# Nanobody designs against a DsrE family protein

The target is a DsrE family protein from *Weissella soli*, or possibly one domain of it.

Target sequence: MDVIFHIDETIKWPTVLSNLKHMNEWYKQTGTTGTIELLINGEAVEQAMKASDVNFTEMIDRNIKIAVCQNSLDQRQIAKEDLKDAVSLVVPSGVVELAIKQQQGYSYIKP

Starting nanobody, numbered sequentially along the chain: QVQLVESGGGLVQAGGSLRLSCAASGSIFRINQSGWYRQAPGKQRELVAVILSRGSTIYADSVEGRSTISSDNAKNTVYLQLSSLKPEDTAVYYCNAFVEYAGSPGLYEDYWGQGTQVTVSS

This is the structural model for those sequences.
């Protein structure tokens, strides 16, 4: 089962991190396999910067793939060099990534 | 499709060394992120080492100082060098890669190998 989580508001980080943890735990408990991706766009890209104290380490430990929207970075004048090393990829458009993954059979989750 | 094949596992004595290899084949434009995970009997799968998309590396505390992850992008191959091996390193080692497909720019998918057994005798 492939899932894509979506965050676009800074205030949602605690909820999104908790839900990602619980989804990974459910995968382990049930023997479910598949990709868990987090797509970050809008204001939430600010917490993907190295300067942010929001911790991405547990997502790497759980093999959660972290994607950031380039358009959202550009709108905020954030350079790729300023992103946490944990960011797996930068996609041209967050909404296009969401559409492509849903077309590929990913379940969409916005906490 | 993309396939990951691990090699280099086997039986080694404590204090010894192993080099694991993971060769990725198929319609690959690039490997964006890759790493090694392991699962010991009766335990959950755990991170060993990962190369992140911009080349930095993360190691689990249990192998820090005695492991090195590296890649050869021309060969689409990821390596894990383990040294000072201990019986608690006994596990199945799995390769993981986050891959961009050739011919479909911007299409990324996560792949796992079948695993290679490492057994460390005392």

All structures and outcomes here are computed by a model, so they are plausible predictions that no experiment has checked.

## p.Asp110Asn

The binder's Asp110, in CDR3, packs against target Thr35 and Lys65, hydrogen-bonds to Asn63 and forms a salt bridge with Lys65. What happens when it becomes a neutral amide?

Computed binding goes down, and the model cannot place the binder reliably. The lost charge may matter in this setting. The starting nanobody remains the reference.

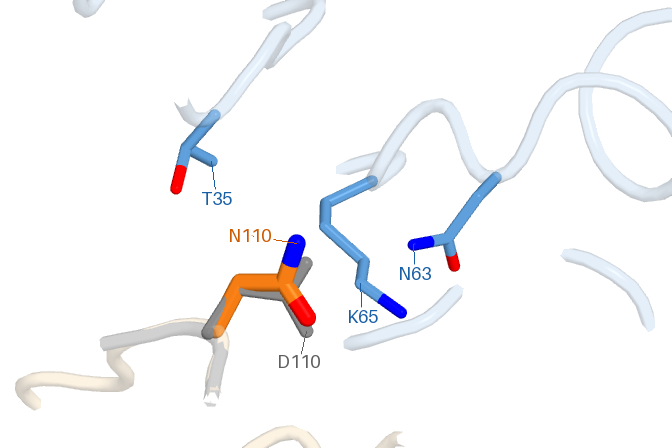
Close-up of p.Asp110Asn with target Thr35, Asn63 and Lys65, showing the old side chain in gray, the new one in orange and the target's residues in blue. Throughout, dashed lines are the polar contacts of just the one model drawn; a bond that most other predictions lack is treated as absent in the text.

## p.Asn96Thr

Asn96, in the binder's CDR3, hydrogen-bonds to target Lys65. How does threonine compare?

The modelled interface improves, making this design the reference. Thr96 bonds to target Asn63 instead, and the backbone of binder Asp110 gains a hydrogen bond to target Thr35. The compact hydroxyl side chain may let CDR3 settle more snugly.

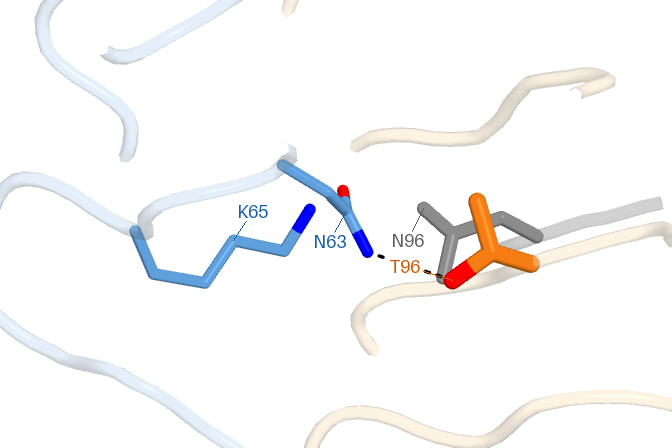
Position 96 in p.Asn96Thr, beside target Asn63 and Lys65.

## p.Asn32Gln and p.Asp110Ser

The binder's CDR1 residue Asn32 hydrogen-bonds to the backbone of target Ser88, while Asp110 engages Thr35, Asn63 and Lys65. What follows from lengthening the first and shortening the second?

This design is predicted to bind more weakly and is dropped. Gln32 only grazes Ser88, and Ser110 keeps just the packing against Thr35. Either loss could be responsible.

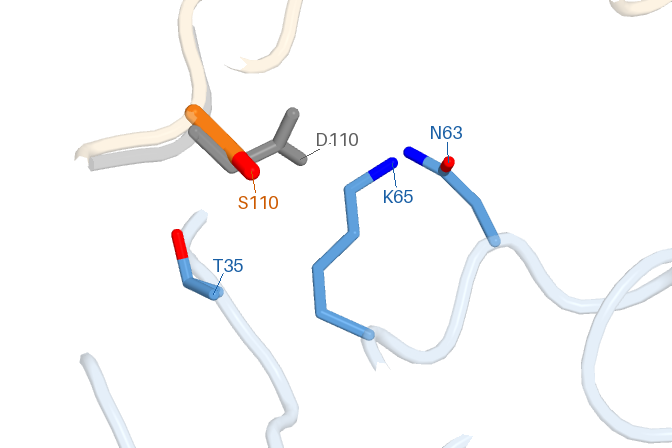
The p.Asp110Ser edit with target Thr35, Asn63 and Lys65.

## p.Ser53Tyr and p.Arg54Glu

In the binder's CDR2, Ser53 hydrogen-bonds to the backbone of target Val87 and Ser88 and rests against Ser88. Arg54 bonds to the backbone of target Lys80. What do an aromatic ring and a charge reversal do here?

Predicted affinity is far lower, with no dependable pose, so the reference stands. Tyrosine may crowd the target backbone, and glutamate cannot donate arginine's hydrogen bonds, but the effects cannot be separated.

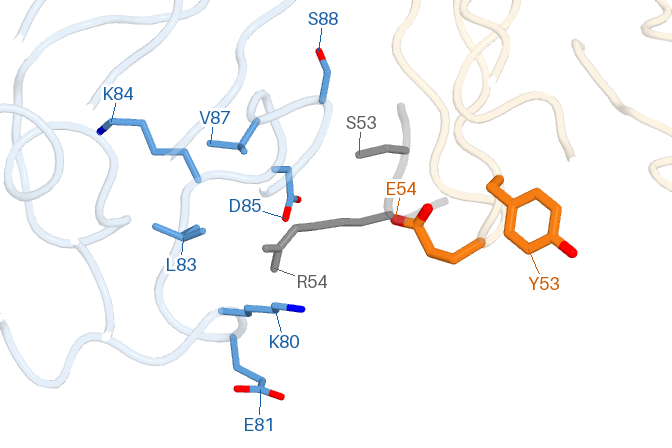
Close-up of p.Ser53Tyr and p.Arg54Glu near target Lys80, Asp85, Val87 and Ser88.

## p.Leu52Ala

Leu52, in the binder's CDR2, lies against target Ile60, Asp85 and Ala86. How does trimming it to alanine play out?

The modelled interface deteriorates sharply, leaving the binder's position uncertain. A methyl group probably cannot fill the space that leucine occupies. Leu52 stays.

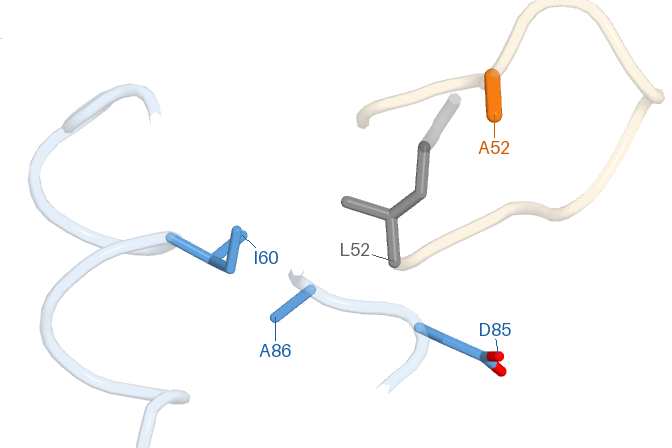
The p.Leu52Ala edit beside target Ile60, Asp85 and Ala86.

## p.Asp110Ala

Binder Asp110 touches target Thr35 and makes polar contacts with Asn63 and Lys65. What does a small nonpolar residue do in its place?

The edit is predicted to diminish binding greatly and is discarded. No clear pose emerges, perhaps because alanine offers neither the reach nor the polarity suited to these neighbors.

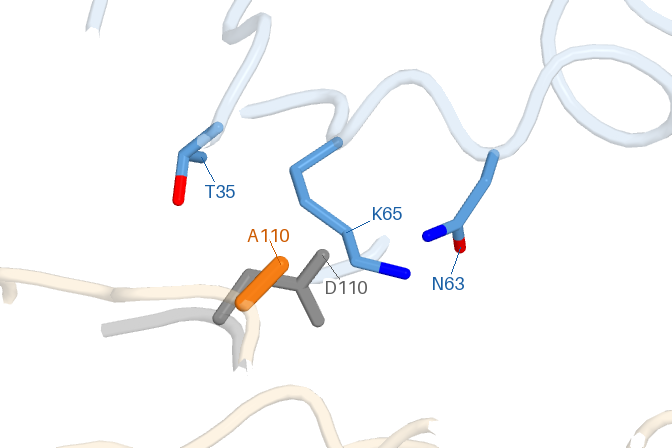
Position 110 in p.Asp110Ala, with target Thr35, Asn63 and Lys65.

## p.Asp110Tyr

What if the same binder aspartate, lying against target Thr35 and Lys65, becomes a large aromatic residue?

Computed binding goes down steeply, and the reference is unchanged. The model finds no convincing placement. The ring is probably too bulky, which suggests that this site favors a medium-sized polar residue.

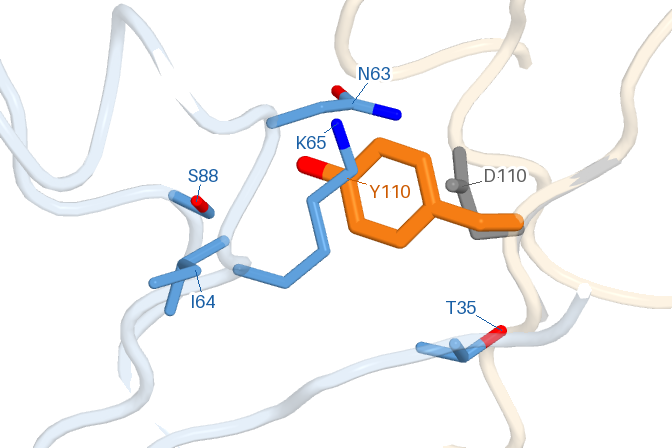
Close-up of p.Asp110Tyr among target Thr35, Asn63, Ile64, Lys65 and Ser88.

## p.Gln33Val and p.Leu52Asp

The binder's CDR1 residue Gln33 hydrogen-bonds to target Ser88, and Leu52 contacts Ile60, Asp85 and Ala86. What comes of making the first nonpolar and the second acidic?

Predicted affinity is much lower, the pose is unresolved, and neither edit is kept. Valine's side chain cannot hydrogen-bond, while aspartate would put a negative charge near target Asp85. Either or both may contribute.

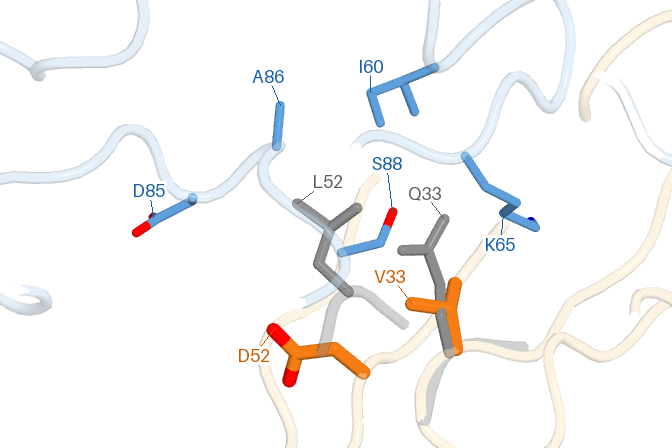
The edits p.Gln33Val and p.Leu52Asp with target Ile60, Lys65, Asp85, Ala86 and Ser88.

## p.Leu107Lys and p.Asp110Asn

In the binder's CDR3, Leu107 only brushes target Ile100 and Gln104, while Asp110 engages Thr35, Asn63 and Lys65. How do lysine and asparagine fare together?

The pair is predicted to boost binding, and this design becomes the reference. Lys107 skims Gln104. Asn110 keeps the backbone bond to Thr35 and the packing against Thr35 and Lys65, but loses the salt bridge and the bond to Asn63. Binder Gln33 now packs against target Ser88.

These contacts do not readily explain the gain. The earlier p.Asp110Asn design lacked both Thr96 and Lys107, so neither edit can take sole credit. Still, the salt bridge at position 110 appears dispensable in this setting.

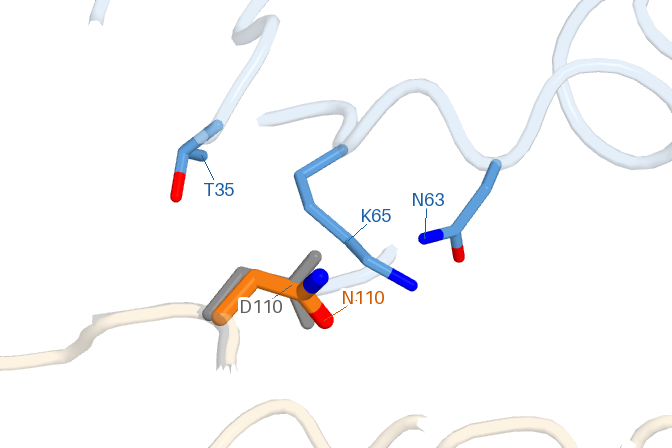
The p.Asp110Asn edit beside target Thr35, Asn63 and Lys65.

## p.Arg54Pro

In the current reference, binder Arg54 hydrogen-bonds to the backbone of target Leu83 and Lys84 and forms a salt bridge with Asp85. What does proline do to this part of CDR2?

The design is predicted to bind far more weakly and lacks a reliable pose. Proline has no charge or hydrogen-bond donor, and it may also distort the loop. Arg54 is retained.

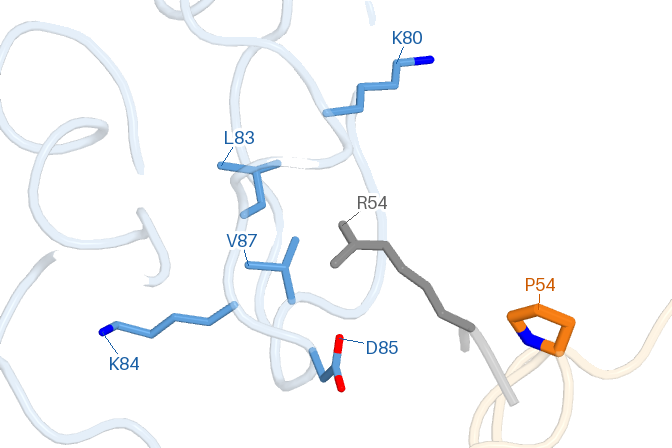
Close-up of p.Arg54Pro with target Lys80, Leu83, Lys84, Asp85 and Val87.

## p.Gln33Ala

Binder Gln33 now hydrogen-bonds to target Lys65 and Ser88 and leans on Ser88. What is the effect of alanine?

The modelled interface deteriorates markedly, and the edit is set aside. The binder has no well-defined position, probably because alanine cannot reach or bond to either partner.

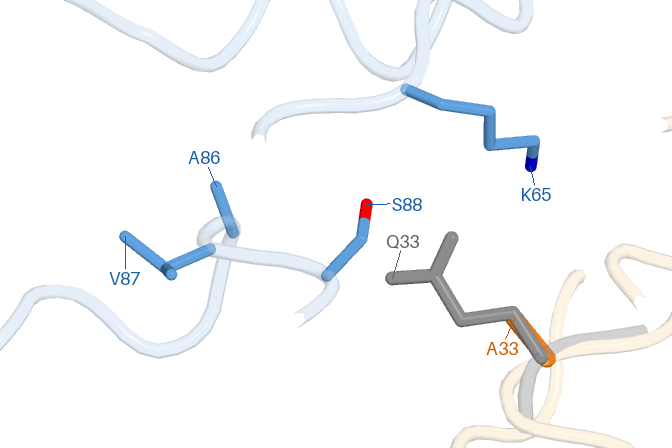
Position 33 in p.Gln33Ala, near target Lys65, Ala86, Val87 and Ser88.

## p.Gln33Glu

What happens when that binder glutamine, bonded to target Lys65 and Ser88, becomes glutamate?

Computed binding goes up, and this design takes over as the reference. Glu33 preserves the hydrogen bond and packing with Ser88 and forms a salt bridge with Lys65. It likely helps by keeping glutamine's reach while adding a complementary charge.

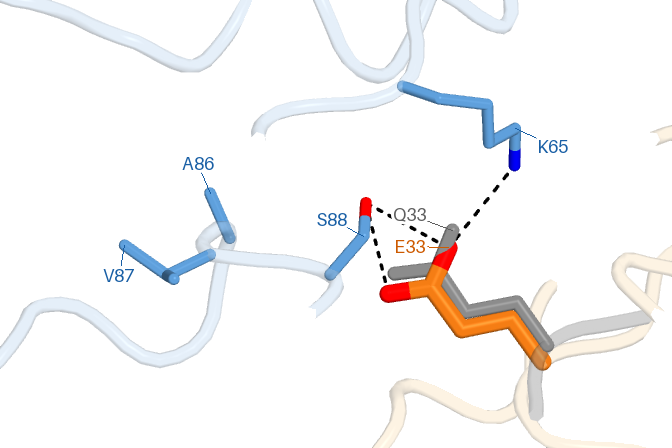
The p.Gln33Glu edit with target Lys65, Ala86, Val87 and Ser88.

## p.Thr96Arg and p.Tyr108Gly

In the binder's CDR3, Thr96 hydrogen-bonds to target Asn63, and Tyr108 rests on Leu89. What results from enlarging one side chain and removing the other?

Predicted affinity is far lower, with no trustworthy pose, so the reference holds. Arginine may bring bulk and like charge near target Lys65, while glycine gives up the ring covering Leu89. Their separate contributions are unknown.

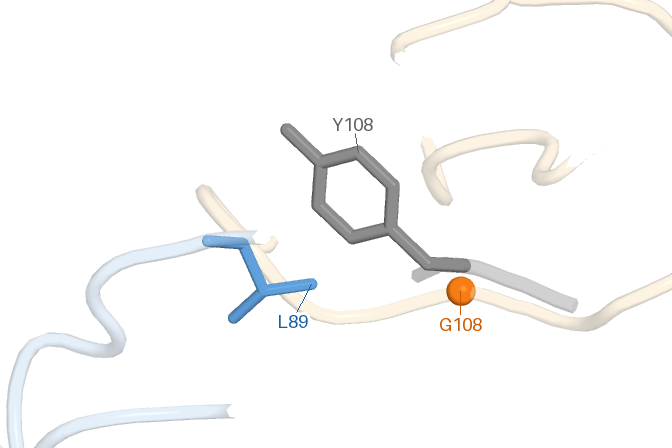
Close-up of p.Tyr108Gly beside target Leu89.

## p.Arg54Asp

Binder Arg54 now bonds to the backbone of target Lys80 and lies along Leu83. How does aspartate compare?

This edit is predicted to diminish binding severely and is not kept. The pose is uncertain. Like proline and glutamate, aspartate lacks arginine's long, hydrogen-donating side chain, and it may also be repelled by target Glu81 and Asp85.

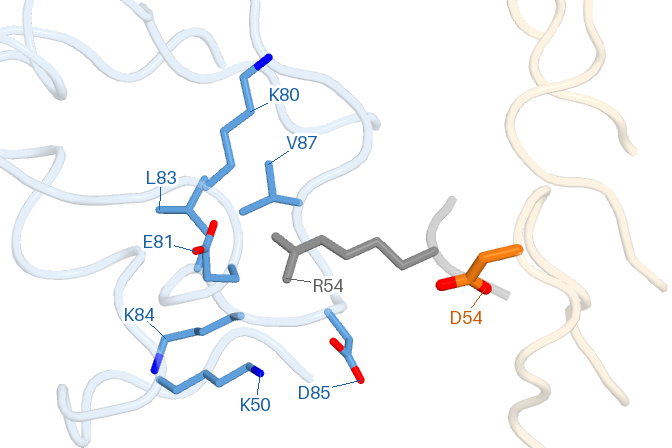
The p.Arg54Asp edit near target Lys80, Glu81, Leu83 and Asp85.

## p.Ser53Asp and p.Tyr108Phe

Binder Ser53 hydrogen-bonds to the backbone of target Val87 and touches Ser88, while Tyr108 contacts Leu89. What happens when both lose their hydroxyls, to aspartate and phenylalanine?

Computed binding goes down drastically, no settled pose appears, and both edits are dropped. Phenylalanine keeps the ring, so a charge pressed against the target backbone at position 53 seems the likelier cause, though neither edit is tested alone.

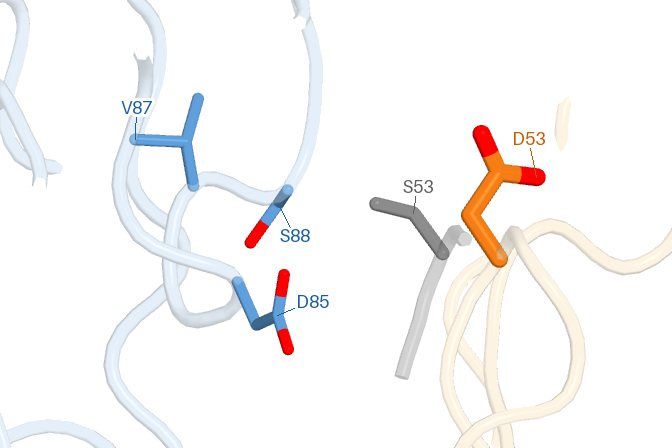
Position 53 in p.Ser53Asp, with target Asp85, Val87 and Ser88.

## p.Leu52Arg and p.Asn110Asp

Binder Leu52 packs against target Asp85. Asn110 contacts target Thr35 and Lys65, bonding to Thr35 through its own backbone. What comes of placing an opposite charge beside each of Asp85 and Lys65?

The design is predicted to bind much more weakly, and the reference stays. The model cannot position it reliably. Earlier references accommodate Asp110, so suspicion falls on arginine fitting poorly in leucine's space, although this pair cannot prove it.

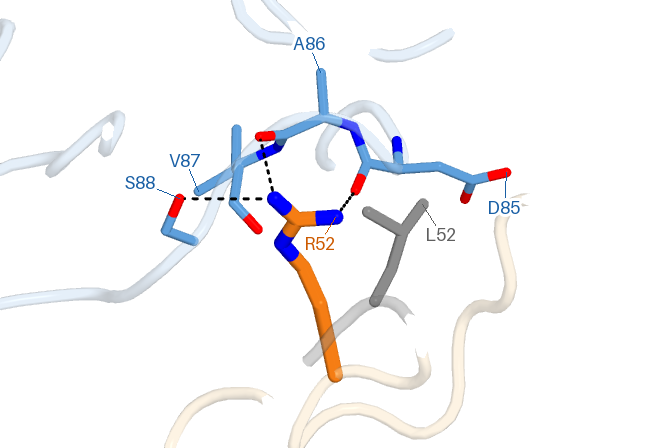
Close-up of p.Leu52Arg with target Asp85, Ala86, Val87 and Ser88.

## The final design

The best design carries p.Gln33Glu, p.Asn96Thr, p.Leu107Lys and p.Asp110Asn. It is predicted to bind far more tightly than the starting nanobody, with moderate confidence in the modelled interface.

Final sequence: QVQLVESGGGLVQAGGSLRLSCAASGSIFRINESGWYRQAPGKQRELVAVILSRGSTIYADSVEGRSTISSDNAKNTVYLQLSSLKPEDTAVYYCTAFVEYAGSPGKYENYWGQGTQVTVSS

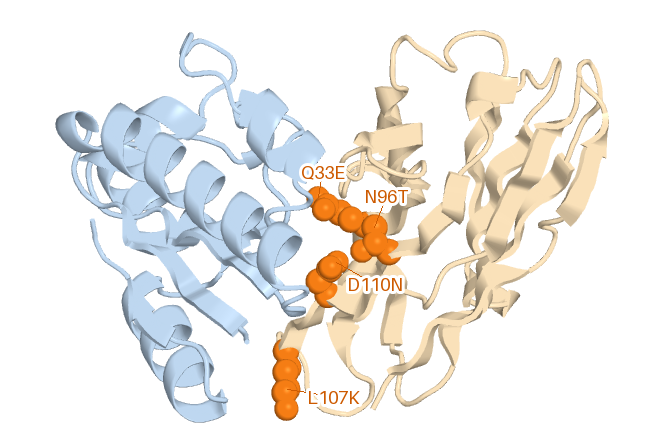
The whole final complex, with the target in pale blue, the binder in pale orange and the side chains that differ from the start as orange spheres.

## What this target wants

Around the target's Lys65 and Ser88, the predictions favor a long polar residue at binder position 33, preferably glutamate. Beside target Asn63 and Thr35, they favor compact threonine at binder position 96 and a medium-sized polar residue at 110. The asparagine there is supported only alongside Thr96 and Lys107.

Along the target's stretch from Lys80 to Ser88, they favor keeping the binder's hydrophobic Leu52, small Ser53 and long, positive Arg54, with Asn32 bonding to the Ser88 backbone. Binder Phe98 and Tyr108 cover target Leu89, and framework Tyr37 and Trp112 flank target Asn63, though none of these is tested alone.

The predictions argue against alanine at binder positions 33, 52 and 110, tyrosine at 110, and proline or aspartate at 54. Paired edits also suggest, less firmly, avoiding charge at 52, bulk or charge at 53, and arginine at 96.